The site on this lipocalin-like domain-containing protein posed a problem of mixed chemistry. Its strands and loops set hydrophobic side chains beside polar and acidic groups, so a binder had to cover greasy surface without leaving buried polar atoms unpaired.

Target sequence: MSDDLVPFLGHWVLDPARSAYTGGNPPRSGHYDLRLDGDRLVVSIEGVLGSGDPIRTGYTLDLWQDTPMSVGAVDRVRTVVEPRRFCTIAYAGAQAVARAWRILGNLNEMTIVQSAPDVFGVWRDDVSVYRRQF

Starting binder, a 120-residue nanobody: EVQLVESGGGVVQPGGSLRLSCAASGFTLSYSDLYWYRQAAGIERELIAAISDEGATRYVDSVKGRFTISRDNSENTMYLQMNSLRAEDTGLYYCATLDMRFIFPPSLYWGQGTLVTVSS

Co-folded model of the target and the binder:
Amino acid sequence: MSDDLVPFLGHWVLDPARSAYTGGNPPRSGHYDLRLDGDRLVVSIEGVLGSGDPIRTGYTLDLWQDTPMSVGAVDRVRTVVEPRRFCTIAYAGAQAVARAWRILGNLNEMTIVQSAPDVFGVWRDDVSVYRRQF
Amino acid sequence: EVQLVESGGGVVQPGGSLRLSCAASGFTLSYSDLYWYRQAAGIERELIAAISDEGATRYVDSVKGRFTISRDNSENTMYLQMNSLRAEDTGLYYCATLDMRFIFPPSLYWGQGTLVTVSS
């Protein structure tokens, strides 16, 4: 499981020109950092929202159990790791309210497909393309 | 910083009308799905109306035909027109939006709420 995460580790820079969002105010820039701390995955995010506001946030994920989390209505996150992709699923109680797949295209390109239901309950995707920063 | 500020609440008699406003700053409403929630005393906050970035609307059954959600993108403002108000409509009304872009997990941005009291 943690060996499958090794290709994801490091620093990633958002490529807005290759990203595709279904509505909303897409981010202007982003930096995505992934590192392991023992059996936990540490995610750090910095960037500029579509509004122009800066953001700096992050979270730490347990890899073999659900991660308790208190972000709005979200109370836990499940992490699923596979070769060349991993997913986080956010829950409010029993209901999944968002998921995000991180997918390696090659070792220097990561695509994040974040999905959540729209106002009609139909799941829609936002696609972010990141390039590795050396 | 994203802010949502509700206004237009007040005391109204049964059968009356109110128009709630939600003014946004720190983001552009025209690209966002927008929601009205309400919270009565002793009850969890519930979604009552939604409008998509494309203008599609959704309502819970208890407000259909009486409430109308709308948006004015040029004023960066969302509205809730509430007609034929009933005592059970009493509560604190919140507007909200969902940030889904590159931030996981997504969270709702909430306003502070505006109080609607329906009483004689």

All structures and effects on binding described here came from a prediction model, not from laboratory measurement. Residues are numbered sequentially along each chain, not by an antibody scheme. Each trial made swaps in the parent sequence, meaning the best binder up to that point.

The first trial changed Tyr35 to Ile, Ile51 to Met, Ile103 to Val and Phe104 to Ile. Tyr35 had rested on target Val119, which Ile51 grazed. In CDR3, Ile103 had touched target Ile55, and Phe104 a broad strand surface including Val77, Ile89 and Ala100. The predicted effect on binding was negative. No reliable pose emerged, and no single swap could be blamed.

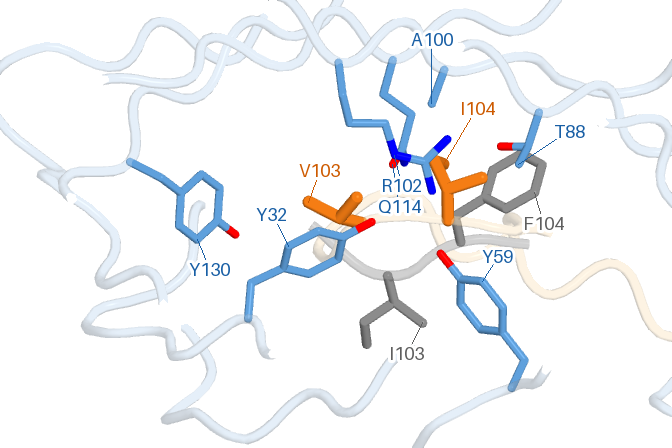
Phe104 to Ile and Ile103 to Val, with old side chains gray, new ones orange, and target residues including Tyr59 and Gln114 blue. These views use one predicted model apiece and draw its polar contacts as dashes; some don't hold up in repeat predictions, and the text doesn't count them.

The next trial combined Asp33 to Met, Ala50 to Tyr, Arg101 to Gly and Phe104 to Gly. The first two positions had touched target Val119, Arg101 had a salt bridge to target Asp126, and Phe104 lay against the strands. Compared with the parent sequence, these swaps produced far looser predicted binding. The binder could not be placed confidently, perhaps partly because glycines stripped CDR3 of bulk and stiffness.

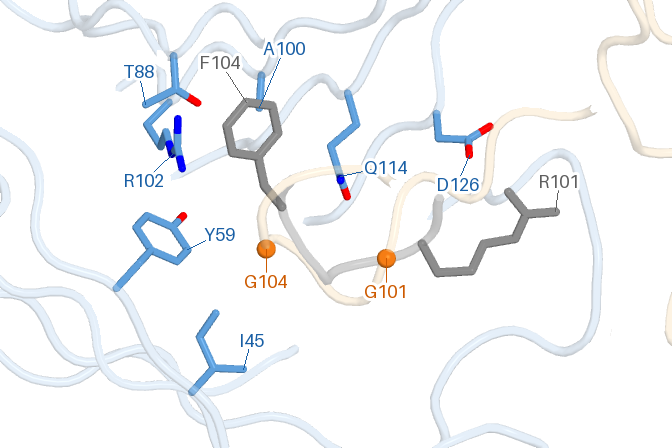
Phe104 to Gly and Arg101 to Gly, with target Tyr59, Gln114 and Asp126.

Phe102 to Leu shrank a CDR3 residue touching target Pro27, Leu49 and Ile55. The expected result was neither stronger nor weaker binding. Leucine kept only Pro27, but binder Ile103 reached target Thr57, possibly compensating.

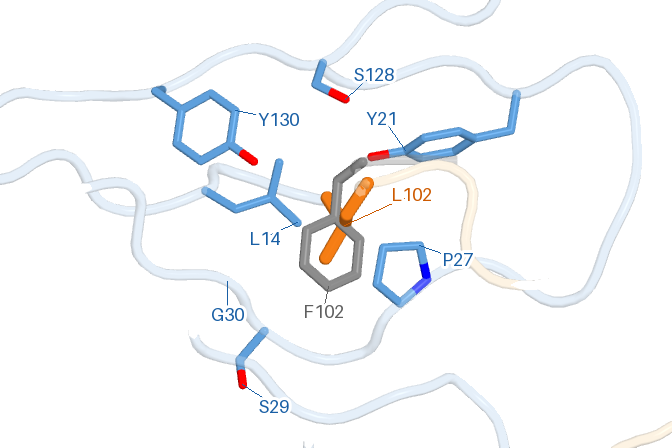
Phe102 to Leu, with target Leu14, Tyr21 and Pro27.

Arg58 to Thr replaced a CDR2 residue that hydrogen-bonded to the backbone of target Val119 and leaned on Phe120. This variant was predicted to bind just like the parent sequence. Threonine touched both residues without the hydrogen bond, suggesting that the bond was dispensable.

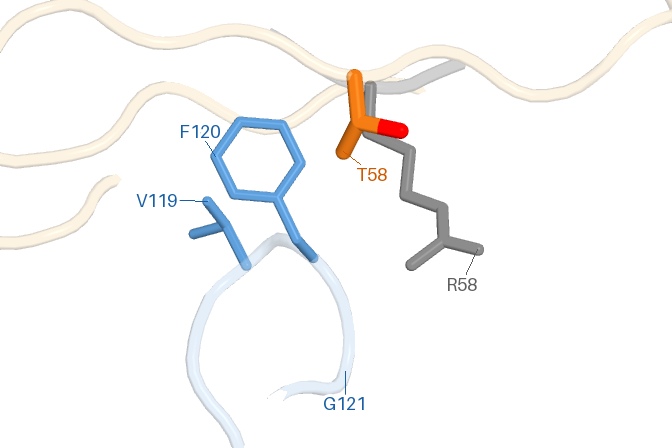
Arg58 to Thr, with target Val119, Phe120 and Gly121.

Met100 to Tyr altered a CDR3 contact with target Ala116. The computed effect on binding was neutral. Tyrosine lay against target Leu49 instead, apparently trading one nonpolar contact for another.

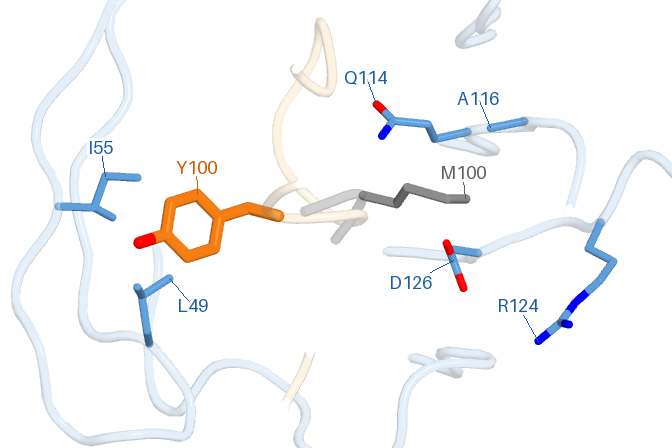
Met100 to Tyr, with target Leu49, Ile55 and Ala116.

Phe27 to Leu changed a CDR1 residue with no lasting target contact. The swap produced modelled binding equivalent to the parent's. Leucine did not engage the target either, which probably explained the tolerance.

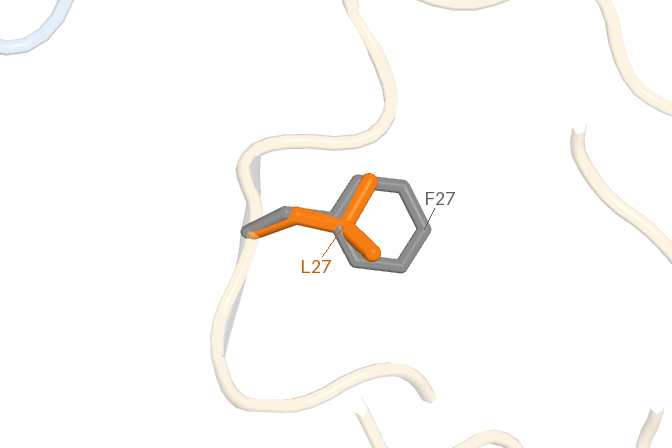
Phe27 to Leu, with the old binder laid onto the new pose and no target residue near enough to draw.

Gly26 to Thr, Ala50 to Trp, Ser52 to Asp and Arg58 to Asp came together. Gly26 had brushed target Asp53, while the others lay at the target's Val119 and Phe120 loop. Binding was expected to weaken. Without a trustworthy pose, crowding by tryptophan and acids beside a hydrophobic loop remained only possible causes.

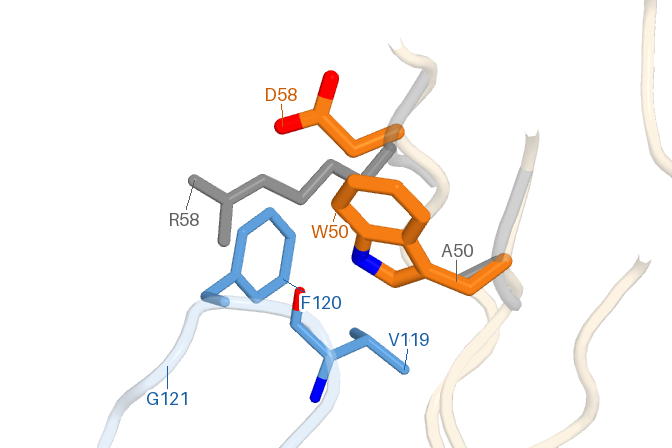
Arg58 to Asp and Ala50 to Trp, laid onto the earlier pose, with target Val119 and Phe120.

Arg101 to Leu removed the side chain that paired with target Asp126 and touched Tyr21, Gly24, Pro26 and Pro27. The variant was predicted to bind about as tightly as the parent. Leucine met target Gly24 and Asp126 and made a backbone hydrogen bond to Gln114, while binder Asp33 gained one to target Gly23. These may have offset the lost salt bridge.

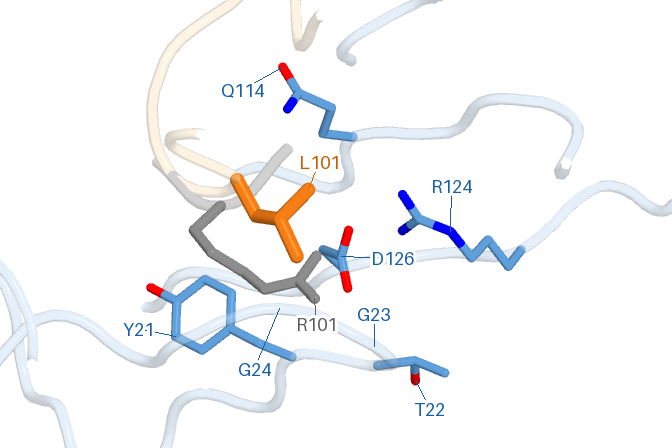
Arg101 to Leu, with target Gly24, Gln114 and Asp126.

Arg101 to Lys kept a positive charge at the same position, opposite target Asp126. The predicted effect on binding was positive, and this variant became the parent sequence. Lysine lacked the salt bridge but made a backbone hydrogen bond to target Gln114, and binder Ile103 gained target Ile45. Leucine had made that bond too, so the contacts did not fully explain the gain.

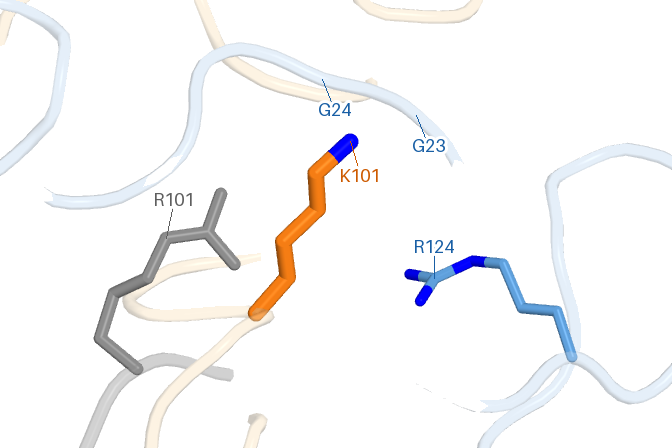
Arg101 to Lys, with the old binder laid onto the new pose near target Gly23, Gly24 and Arg124.

Met100 to Ser, Lys101 to Thr, Ser107 to Ile and Leu108 to Ser followed. In this parent, Met100 touched target Ile55 and Thr57, Ser107 touched target Val71, and the backbones of Lys101 and Leu108 bonded to target Gln114 and Ala73 respectively. The swaps produced tighter predicted binding, and all four were carried forward. In a shifted pose, Ser100 hydrogen-bonded to target Gln114 and Asp126, Thr101 met target Tyr21, Gly24 and Pro26, and Ile107 covered target Leu49. Ser108 had no regular partner. Credit could not be divided among them.

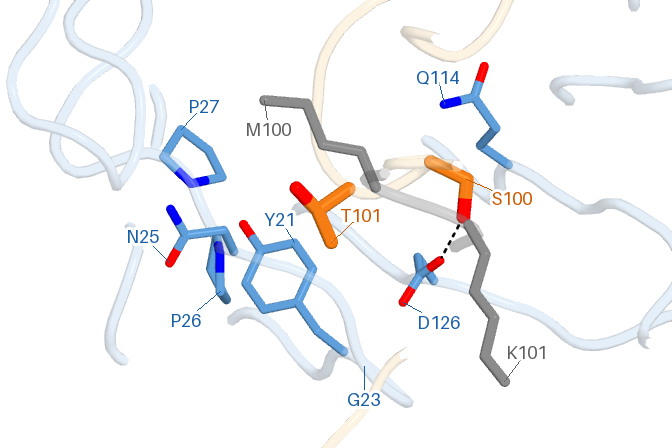
Lys101 to Thr and Met100 to Ser, with the old binder laid onto the new pose near target Tyr21, Gln114 and Asp126.

Phe102 to Gln replaced a ring that by then touched target Pro27, Ile45, Leu49 and Ile55, among others. The expected result was far weaker binding. The pose moved, and glutamine lay against target Tyr21 and Pro27 and hydrogen-bonded to Asp126. Since leucine had been tolerated in an earlier parent, the position probably needed hydrophobicity more than aromaticity.

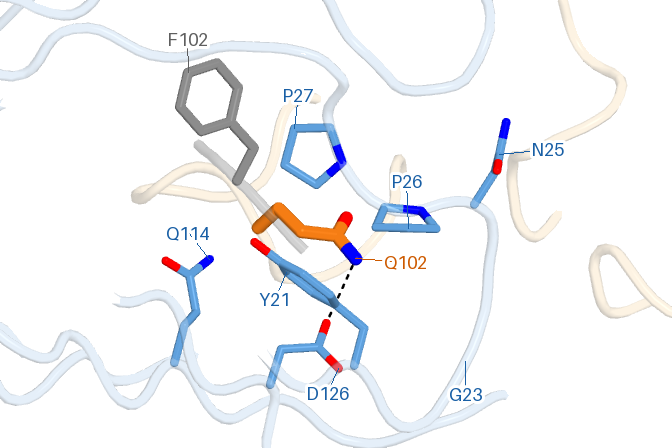
Phe102 to Gln, with target Tyr21, Pro27 and Asp126.

Thr101 to Lys lengthened the residue lying on target Tyr21, Gly24 and Pro26. This variant was predicted to bind more tightly and became the parent sequence. Lysine hydrogen-bonded to the backbone of target Thr22 and rested against Asp126. The pose shifted, bringing binder Thr28 onto target Ser51 and Asp53, so some of the benefit may have arisen in CDR1.

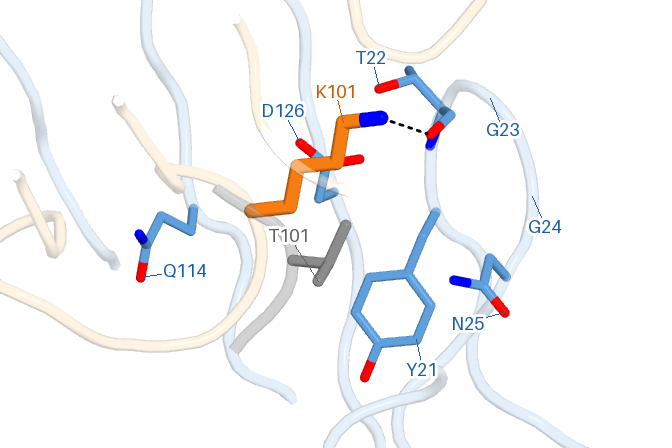
Thr101 to Lys, with target Tyr21, Thr22 and Asp126.

Thr28 to Ala trimmed that CDR1 residue, which touched target Ser51 and bonded to Asp53 through both backbone and side chain. The computed effect on binding was strongly negative. Alanine held no stable contact, and binder Tyr31 and Glu54 lost target Ser51 and Gly23 respectively. The hydroxyl's bond to the acid had probably anchored this edge of the interface.

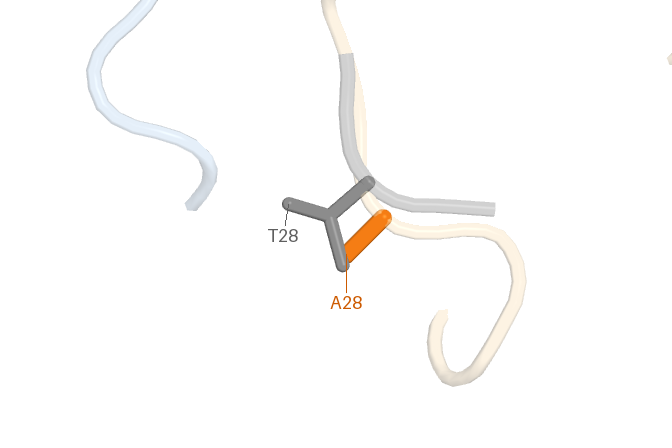
Thr28 to Ala, with the old binder laid onto the new pose and no target residue within drawing range.

Another trial joined Ala56 to Met, Thr57 to Val, Phe102 to Ile and Phe104 to Ile. The first two sat by target Phe120, Phe102 touched target Leu14, Tyr21, Pro27 and Leu49, and Phe104 covered its strand surface. The set produced far looser modelled binding than the parent. Met56 and Val57 changed little and Ile102 kept nonpolar partners, but Ile104 packed against only target Ile112 and Gln114. That shrunken contact was a plausible cause, though not an isolated one.

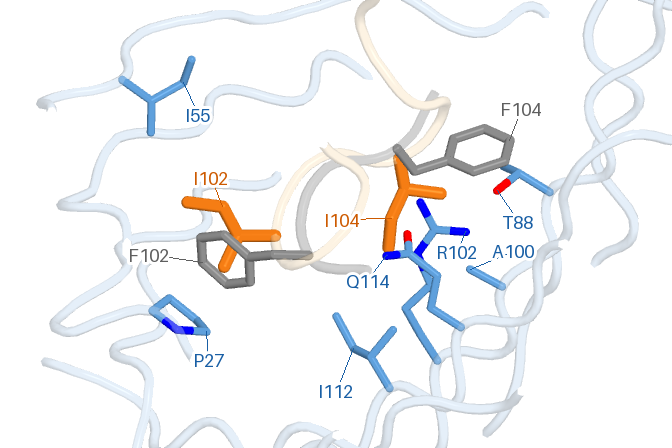
Phe104 to Ile and Phe102 to Ile, with target Pro27, Ile55, Ile112 and Gln114.

Ile103 to Tyr enlarged a residue set against target Ile45 and Ile55. Binding was expected to become much weaker. Tyrosine kept the backbone bond to target Gln114 but exchanged Ile45 for Leu49, and binder Phe102 lost target Leu14. The ring was probably too bulky for the space isoleucine had occupied.

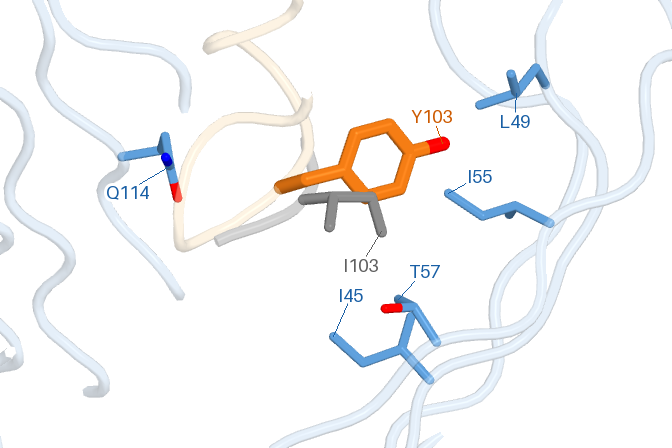
Ile103 to Tyr, with target Ile45, Leu49 and Ile55.

Tyr31 to Lys, Tyr35 to Ile, Lys101 to Ser and Phe102 to Ile were tried together. Their target partners had included Ser51, Val119, Thr22 and Leu14, in that order. The variant was predicted to bind far more loosely. The pose shifted, and of those contacts only the one with Val119 survived, so several losses may have added up.

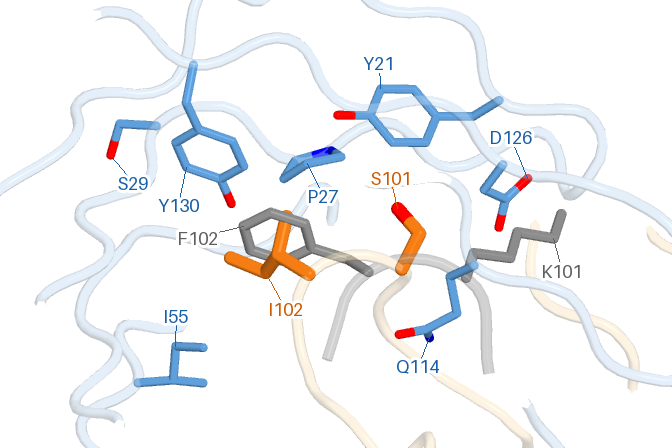
Phe102 to Ile and Lys101 to Ser, with target Tyr21, Pro27 and Asp126.

Phe104 to Tyr added a hydroxyl to the ring lying on target Val77, Ile89, Ala90 and their neighbours. The predicted effect on binding was sharply negative. Tyrosine hydrogen-bonded to target Ser128 and Tyr130 but left most of the original surface. The new bonds apparently did not repay the lost hydrophobic packing.

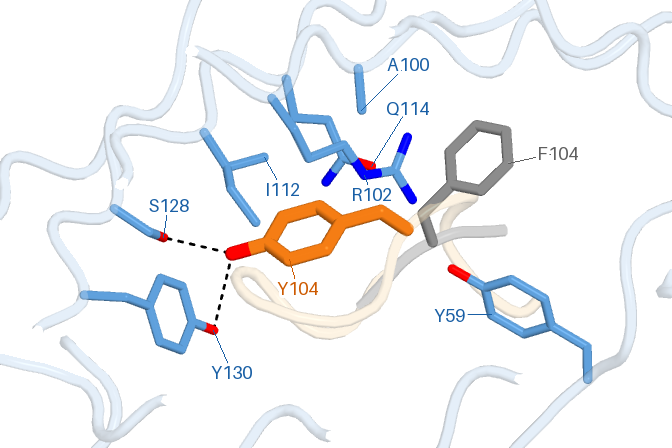
Phe104 to Tyr, with target Tyr59, Ser128 and Tyr130.

Asp99 to Arg, Ser100 to Tyr, Lys101 to Arg and Ile103 to Ala all fell in CDR3. Asp99 had no consistent partner, Ser100 bonded to target Gln114, Lys101 to target Thr22, and Ile103 covered target Ile45 and Ile55. The swaps produced far looser computed binding. Arg99 and Arg101 formed salt bridges with target Asp53 and Asp126, and Tyr100 met target Leu49 and Ile55. However, Arg101 approached the like charge of target Arg124 and Ala103 kept only its backbone bond, costs that may have outweighed those gains.

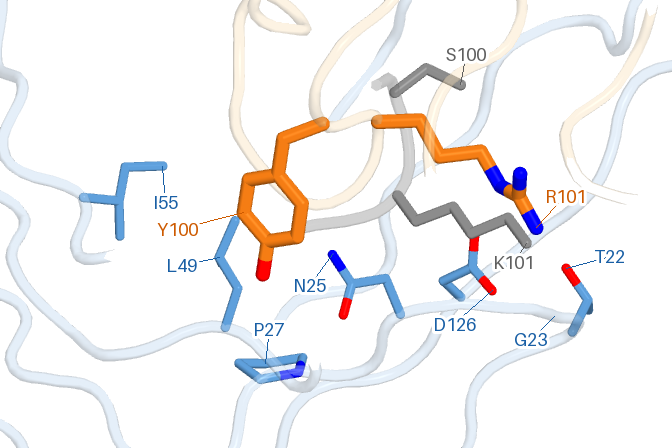
Lys101 to Arg and Ser100 to Tyr, with target Thr22, Leu49, Ile55 and Asp126.

The best design overall came from the Thr101 to Lys trial: EVQLVESGGGVVQPGGSLRLSCAASGFTLSYSDLYWYRQAAGIERELIAAISDEGATRYVDSVKGRFTISRDNSENTMYLQMNSLRAEDTGLYYCATLDSKFIFPPISYWGQGTLVTVSS

It differed from the start by Met100 to Ser, Arg101 to Lys, Ser107 to Ile and Leu108 to Ser. It ranked far above the start in predicted binding, although its interface was modelled with only moderate confidence.

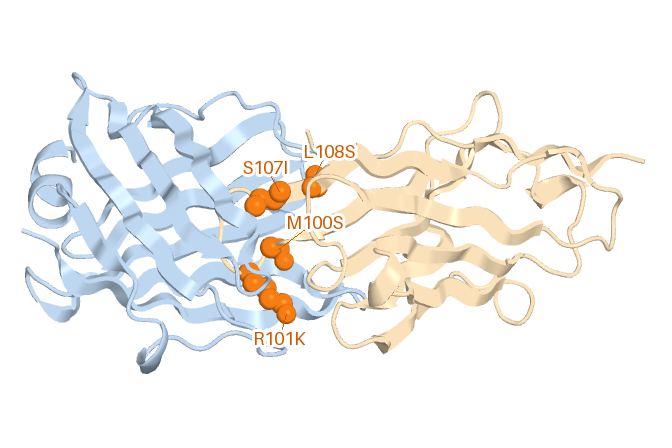
The whole final complex, target pale blue and binder pale orange, with side chains that differ from the start as orange spheres.

The predictions favored a binder built around a hydrophobic CDR3: a sizeable nonpolar residue at 102, isoleucine at 103 and phenylalanine at 104, with backbone hydrogen bonds to target Gln114 and Tyr59. Around that core, they preferred lysine to arginine or threonine at binder position 101, and threonine at 28 facing target Asp53. Binder Ser100, Ile107 and Ser108 were supported only as a group, while position 58, on the target's Val119 and Phe120 loop, accepted threonine. The predictions argued against glutamine at 102, tyrosine at 103 or 104, and alanine at 28, and every combination that shrank Phe104 also fared worse. In general, they disfavored giving up the core's hydrophobic packing for extra hydrogen bonds or salt bridges.